# A helical minibinder against a preprotein translocase subunit

A phenylalanine on one of the target's helices stood out at this site, flanked by a threonine and a lysine, with acidic loops nearby. The target was a preprotein translocase subunit from Planctomycetia, or possibly one domain of it, and the binder was a 63-residue design with two helices.

Target sequence: MCWHKANPDRWNQEQAIASQLLDNFEAEITSSETAIIRGSFDVCSENGHLYESVKLRIEYPAAFPLRNQPPSVYLESHRDRWKNSGDSHIEGDWRLCLFVPGESGIEFADASSLNDLFAVIQTFLFKQHIFQKRLAKSFLTGEGAKWLGEDRSHGEEGIREAIRAKGGVGRNESCPCGSGKKYKHCHLRKFQR

Starting binder: NLRRLRELIRDYEFAENYFRSIYRRISSSSSSSSSKRRKYRRLFRSELRISRRKLRRILRELR

All structures and outcomes here were computed, and none was checked by experiment. Each round mutated the template, meaning the best design up to that point, and was judged against it.

## The aromatic patch and the second helix

Round 1 changed phenylalanine 14 to glutamate in the binder's first helix, which was expected to hurt binding. The ring had rested against the target's Thr123, Phe126, Lys127 and Leu148, and the variant could not be placed reliably. A charged carboxylate was probably a poor substitute on this largely nonpolar surface.

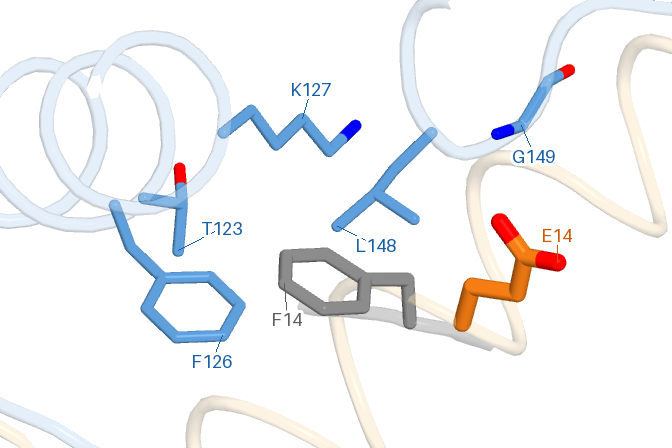
Phenylalanine 14 (gray) to glutamate (orange), laid onto the earlier pose, with the target's Thr123, Phe126, Lys127 and Leu148 in blue. Dashes in these pictures mark polar contacts in a single prediction; the text follows the consensus of the predictions, so the two can differ.

Round 2 combined tyrosine 40 to glutamate with arginine 53 to glutamate, both in the second helix, and the pair was expected to hurt badly. Tyr40 had grazed the target's Cys44 and Gln122, while Arg53 had hydrogen-bonded to the backbone of its Gly105. No dependable pose remained. Added negative charge may have suited this acidic site poorly, but neither mutation could be blamed alone.

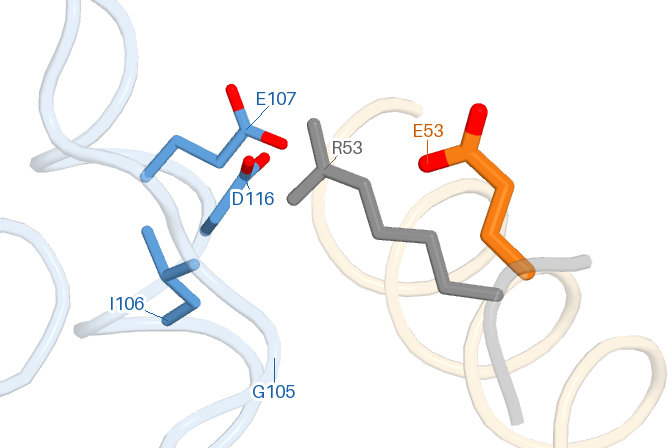
Arginine 53 to glutamate, laid onto the earlier pose, with the target's Gly105, Ile106, Glu107 and Asp116.

## The polar edges

In round 3, shortening glutamate 7 to aspartate in the first helix was expected to hurt. Glu7 had leaned on the target's Glu150, and the variant's position was uncertain. The shorter side chain may have lost that contact while still holding a negative charge near an acidic loop.

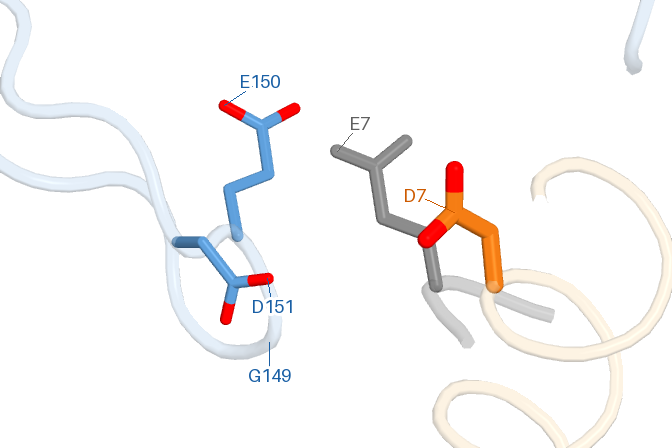
Glutamate 7 to aspartate, with the target's Gly149, Glu150 and Asp151.

Arginine 42 to tyrosine, in round 4, was expected to harm binding. From the second helix, Arg42 had hydrogen-bonded to the target's Gln20 and lain against its Asn115. The variant had no trustworthy pose, perhaps because a rigid ring could not meet these amides as a flexible arginine did.

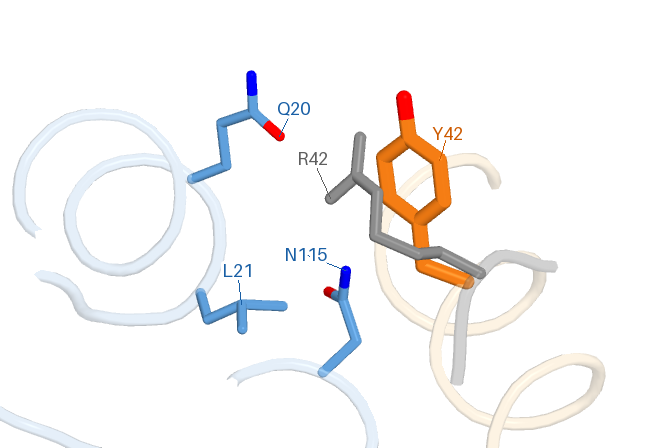
Arginine 42 to tyrosine, with the target's Gln20, Leu21 and Asn115.

Round 5 took arginine 10 to leucine in the first helix and was expected to hurt. Arg10 had touched the target's Gly149 and formed a salt bridge with its Asp151. Leucine could not supply that charge, which may explain why the model found no convincing placement.

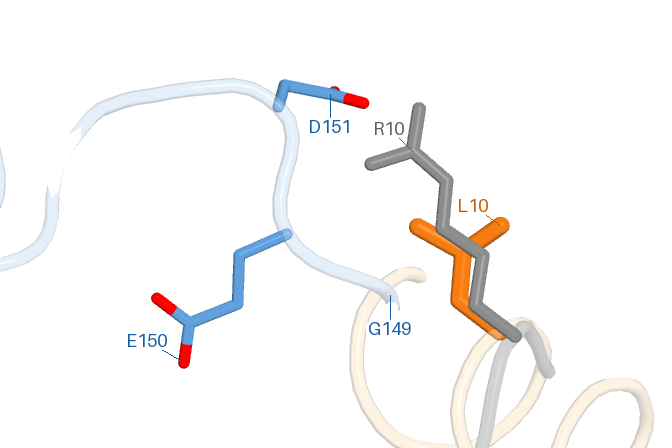
Arginine 10 to leucine, with the target's Gly149, Glu150 and Asp151.

## The target loop around Glu46

Round 6, arginine 25 to serine, was expected to help. Late in the first helix, Arg25 had hydrogen-bonded to the target's Asn47, whereas serine simply sat against it. Elsewhere, the binder's Arg57 lost its packing with the target's Glu103. These losses did not explain the gain, though a small residue may have fitted the loop more easily. Ser25 entered the template.

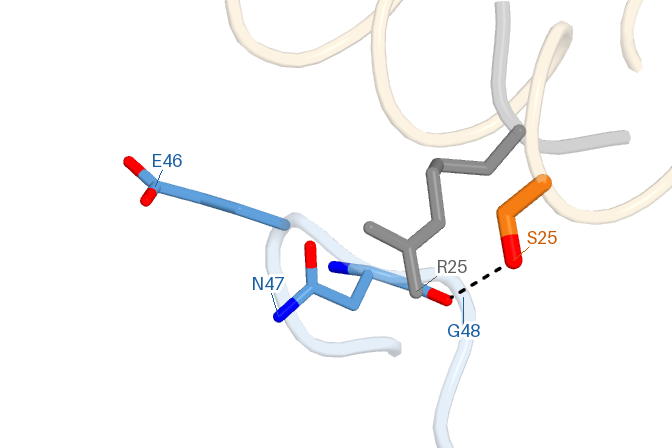
Arginine 25 to serine, with the target's Glu46, Asn47 and Gly48.

One turn earlier, isoleucine 22 to leucine was expected to help greatly in round 7. Both side chains lay against the target's Glu46, but with leucine the two backbones also formed a hydrogen bond. Moving the branch point away from the main chain plausibly let the helix settle closer to the loop. Leu22 was carried forward.

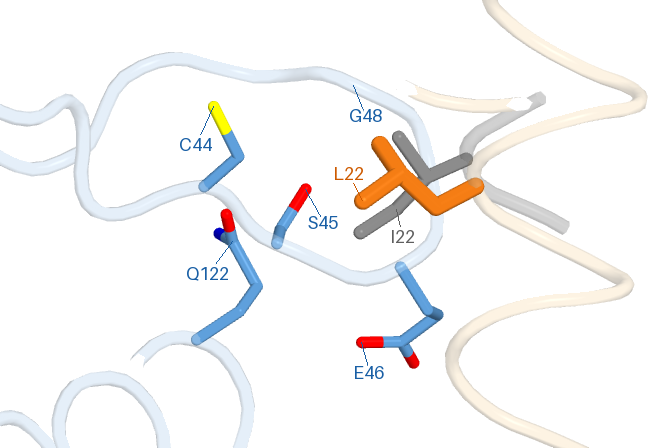
Isoleucine 22 to leucine, with the target's Cys44, Ser45, Glu46, Gly48 and Gln122.

## The acidic loops and the central target helix

Round 8 tried glutamate 7 to leucine, which was expected to make little difference. In this template, Glu7 sat near the like charge of the target's Asp151, which leucine only brushed. Taken with the aspartate result, this suggested that position 7 needed no acid, and that side-chain length or shape mattered more. Glu7 stayed.

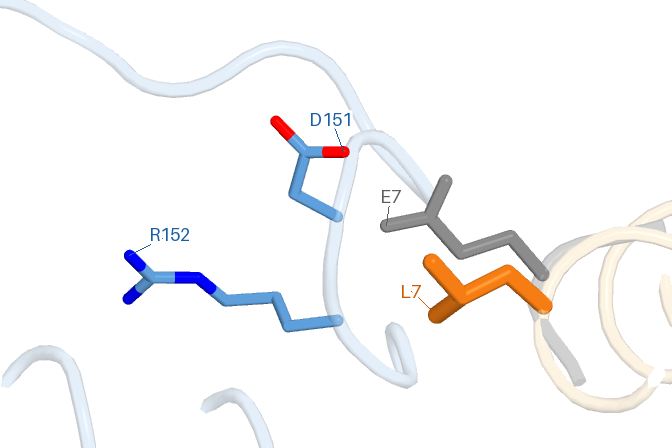
Glutamate 7 to leucine, with the target's Asp151 and Arg152.

Round 9 paired alanine 15 to serine in the first helix with serine 46 to alanine in the second, and together they were expected to help. Position 15 grazed the target's Thr123 before and after. Ala46 gave up serine's hydrogen bond to the target's Asp116 but stayed against both it and Asn115. The binder also gained a salt bridge from Arg6 to the target's Asp151, and its Glu7 and Phe14 settled against the target's Glu150 and Thr123, respectively. Alanine may have steadied the second helix, but neither mutation was tested alone. Both joined the template.

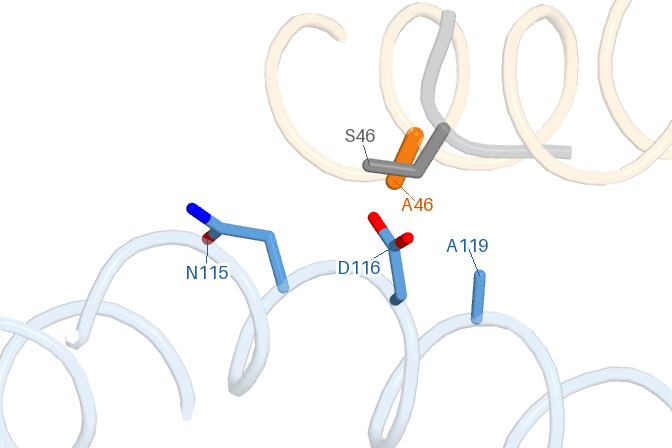
Serine 46 to alanine, with the target's Asn115, Asp116 and Ala119.

Round 10 changed arginine 57 to glycine, late in the second helix, and was expected to hurt. The salt bridge to the target's Glu103 vanished, and glycine made no lasting contact. Far away, the binder's Arg6, Glu7 and Arg10 lost contacts with the target's loop from Gly149 to Asp151. Both the missing charge and glycine's tendency to loosen helices could have contributed.

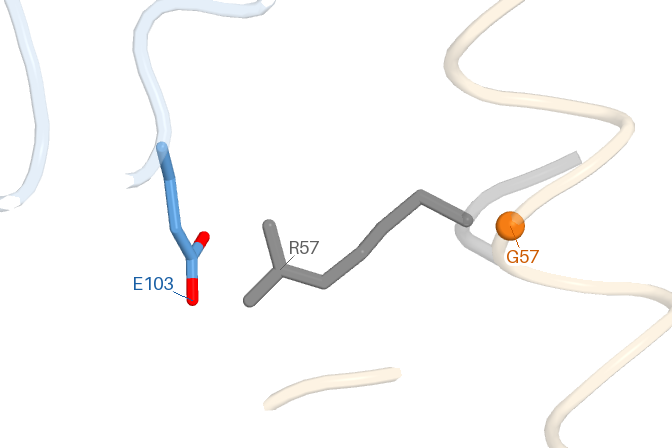
Arginine 57 to glycine, with the target's Glu103.

Glutamate 47 to glutamine, in round 11, was expected neither to help nor to hurt. Either residue reached from the second helix just far enough to graze the target's Ala119, so the charge seemed dispensable. The binder's Arg6, Glu7 and Arg10 again lost contacts, evidently at little cost. The template was unchanged.

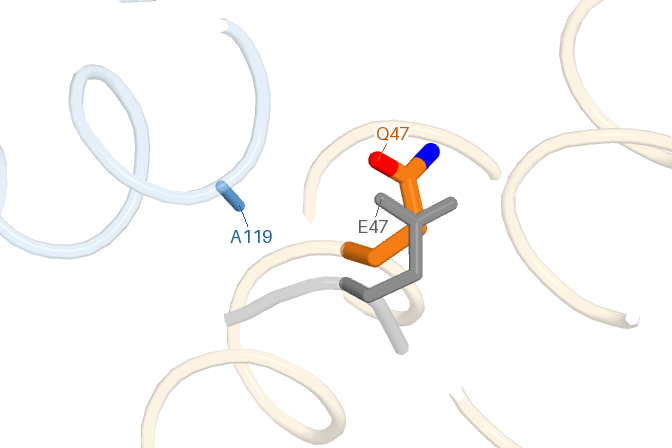
Glutamate 47 to glutamine, with the target's Ala119.

In round 12, lysine 54 to arginine was expected to hurt. Lys54, in the second helix, had no persistent partner, while arginine lightly touched the target's Glu103 and Val120. The binder's Arg6 and Glu7 lost their contacts, but similar losses had been harmless in round 11, so the cause was unclear.

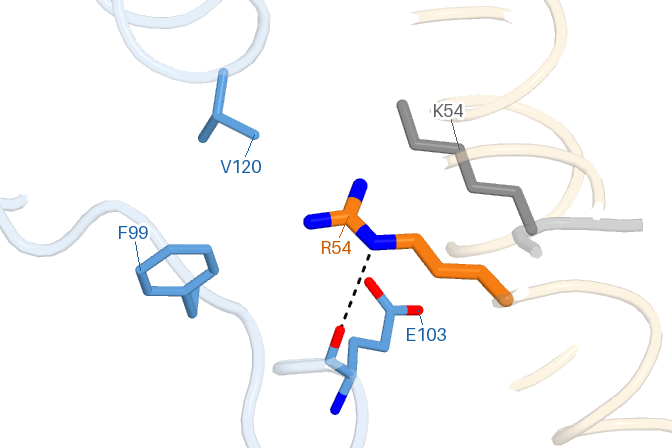
Lysine 54 to arginine, with the target's Phe99, Glu103 and Val120.

## The outer face of the first helix

For round 13, glutamate 13 to aspartate was expected to leave binding about the same. Neither residue engaged the target consistently, so the shorter side chain had little to disturb. Glu13 was retained.

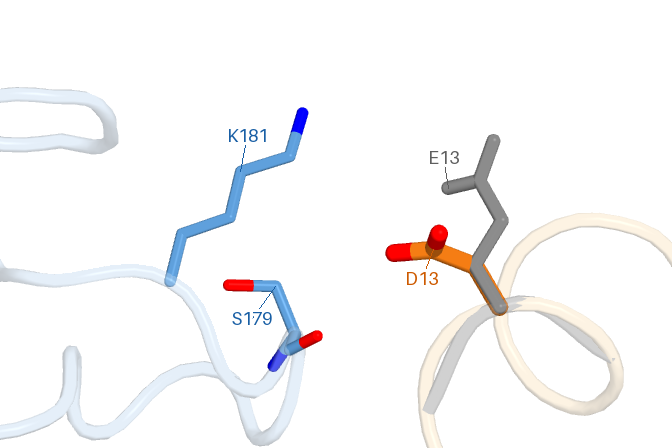
Glutamate 13 to aspartate, with the old binder laid onto the new pose and the target's Ser179 and Lys181 drawn.

## The inner face of the second helix

Round 14, leucine 43 to phenylalanine, was expected to hurt severely. Both side chains met the target's Leu21, Phe118 and Ala119. The binder's Leu22 gained packing against the target's Glu46, but its Arg6, Glu7 and Phe14 lost the contacts acquired in round 9. The larger ring may have overfilled its hydrophobic niche and shifted the binder.

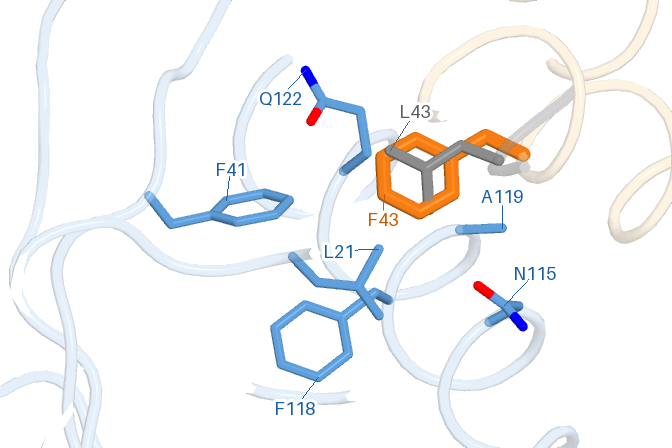
Leucine 43 to phenylalanine, with the target's Leu21, Phe41, Asn115, Phe118, Ala119 and Gln122.

Little change was expected from arginine 53 to leucine in round 15. Leucine still lay against the target's Gly105 but lost the hydrogen bond to that backbone and the salt bridge to its Asp116. The binder's Ile50 gained the target's Ile106 and Val120, its Arg3 reached the target's Asp151, and its Leu43 left the target's Ala119. New packing may have offset the lost polar bonds. Arg53 remained in the template.

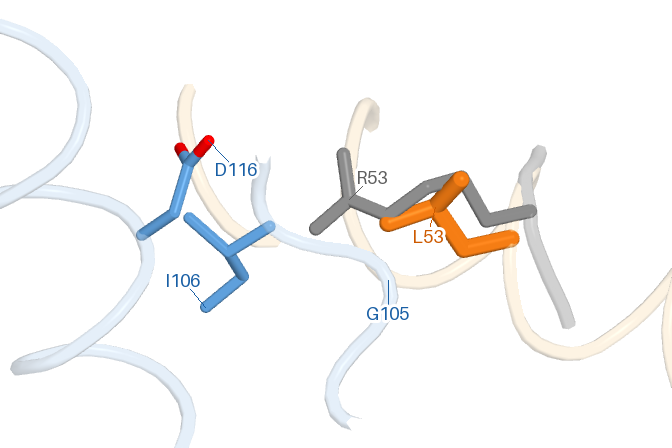
Arginine 53 to leucine, with the target's Gly105, Ile106 and Asp116.

Round 16 made the mutation glutamate 47 to leucine, which was expected to hurt. Leucine skimmed the target's Thr123 as well as Ala119, and the binder's Leu43 gained contact with the target's Asn115. The binder's Arg6, Glu7 and Arg10 lost contacts just as they had with glutamine, so those losses did not explain the difference. This marginal position may prefer a polar side chain.

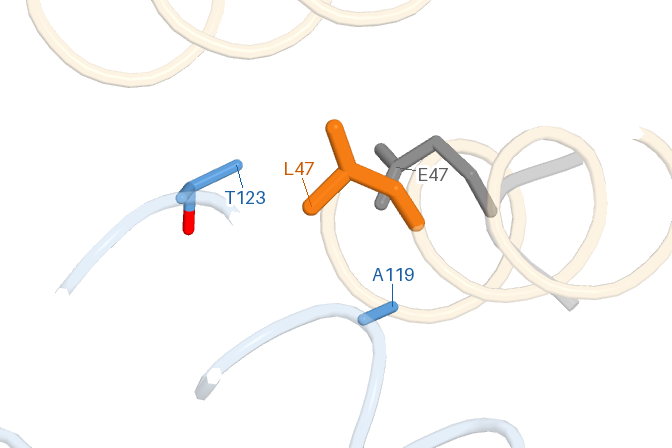
Glutamate 47 to leucine, with the target's Ala119 and Thr123.

## The whole interface

The best design came from round 9 and carried alanine 15 to serine, isoleucine 22 to leucine, arginine 25 to serine and serine 46 to alanine. Its interface was modelled with confidence, and it was predicted to bind far better than the starting design.

Final binder: NLRRLRELIRDYEFSENYFRSLYRSISSSSSSSSSKRRKYRRLFRAELRISRRKLRRILRELR

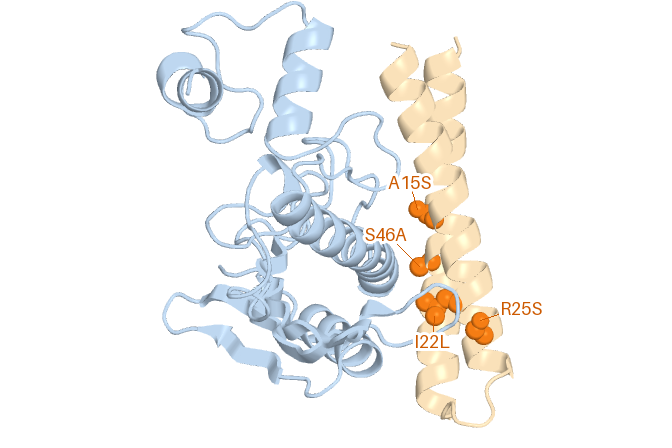
The final complex, with the target in pale blue, the binder in pale orange and the side chains that differ from the start as orange spheres.

The predictions favored a closely fitted nonpolar core. That meant an aromatic residue at binder position 14 against the target's Phe126, and leucine at 43 against its Leu21, Phe118 and Ala119. The binder's Tyr18 and Phe19 also lined the central target helix, though neither was varied. Beside the target's Glu46 and Asn47, leucine at 22 and a small serine at 25 were preferred. Ser15 and Ala46 were supported only as a pair.

Around that core, the predictions favored arginines at binder positions 10, 42 and 57, facing the target's Asp151, Gln20 and Glu103, respectively. Position 53 accepted arginine or leucine, and 47 accepted glutamate or glutamine. They argued against charge at 14, added bulk at 43, aspartate at 7, leucine at 47, arginine at 54, and glutamates at 40 and 53 together.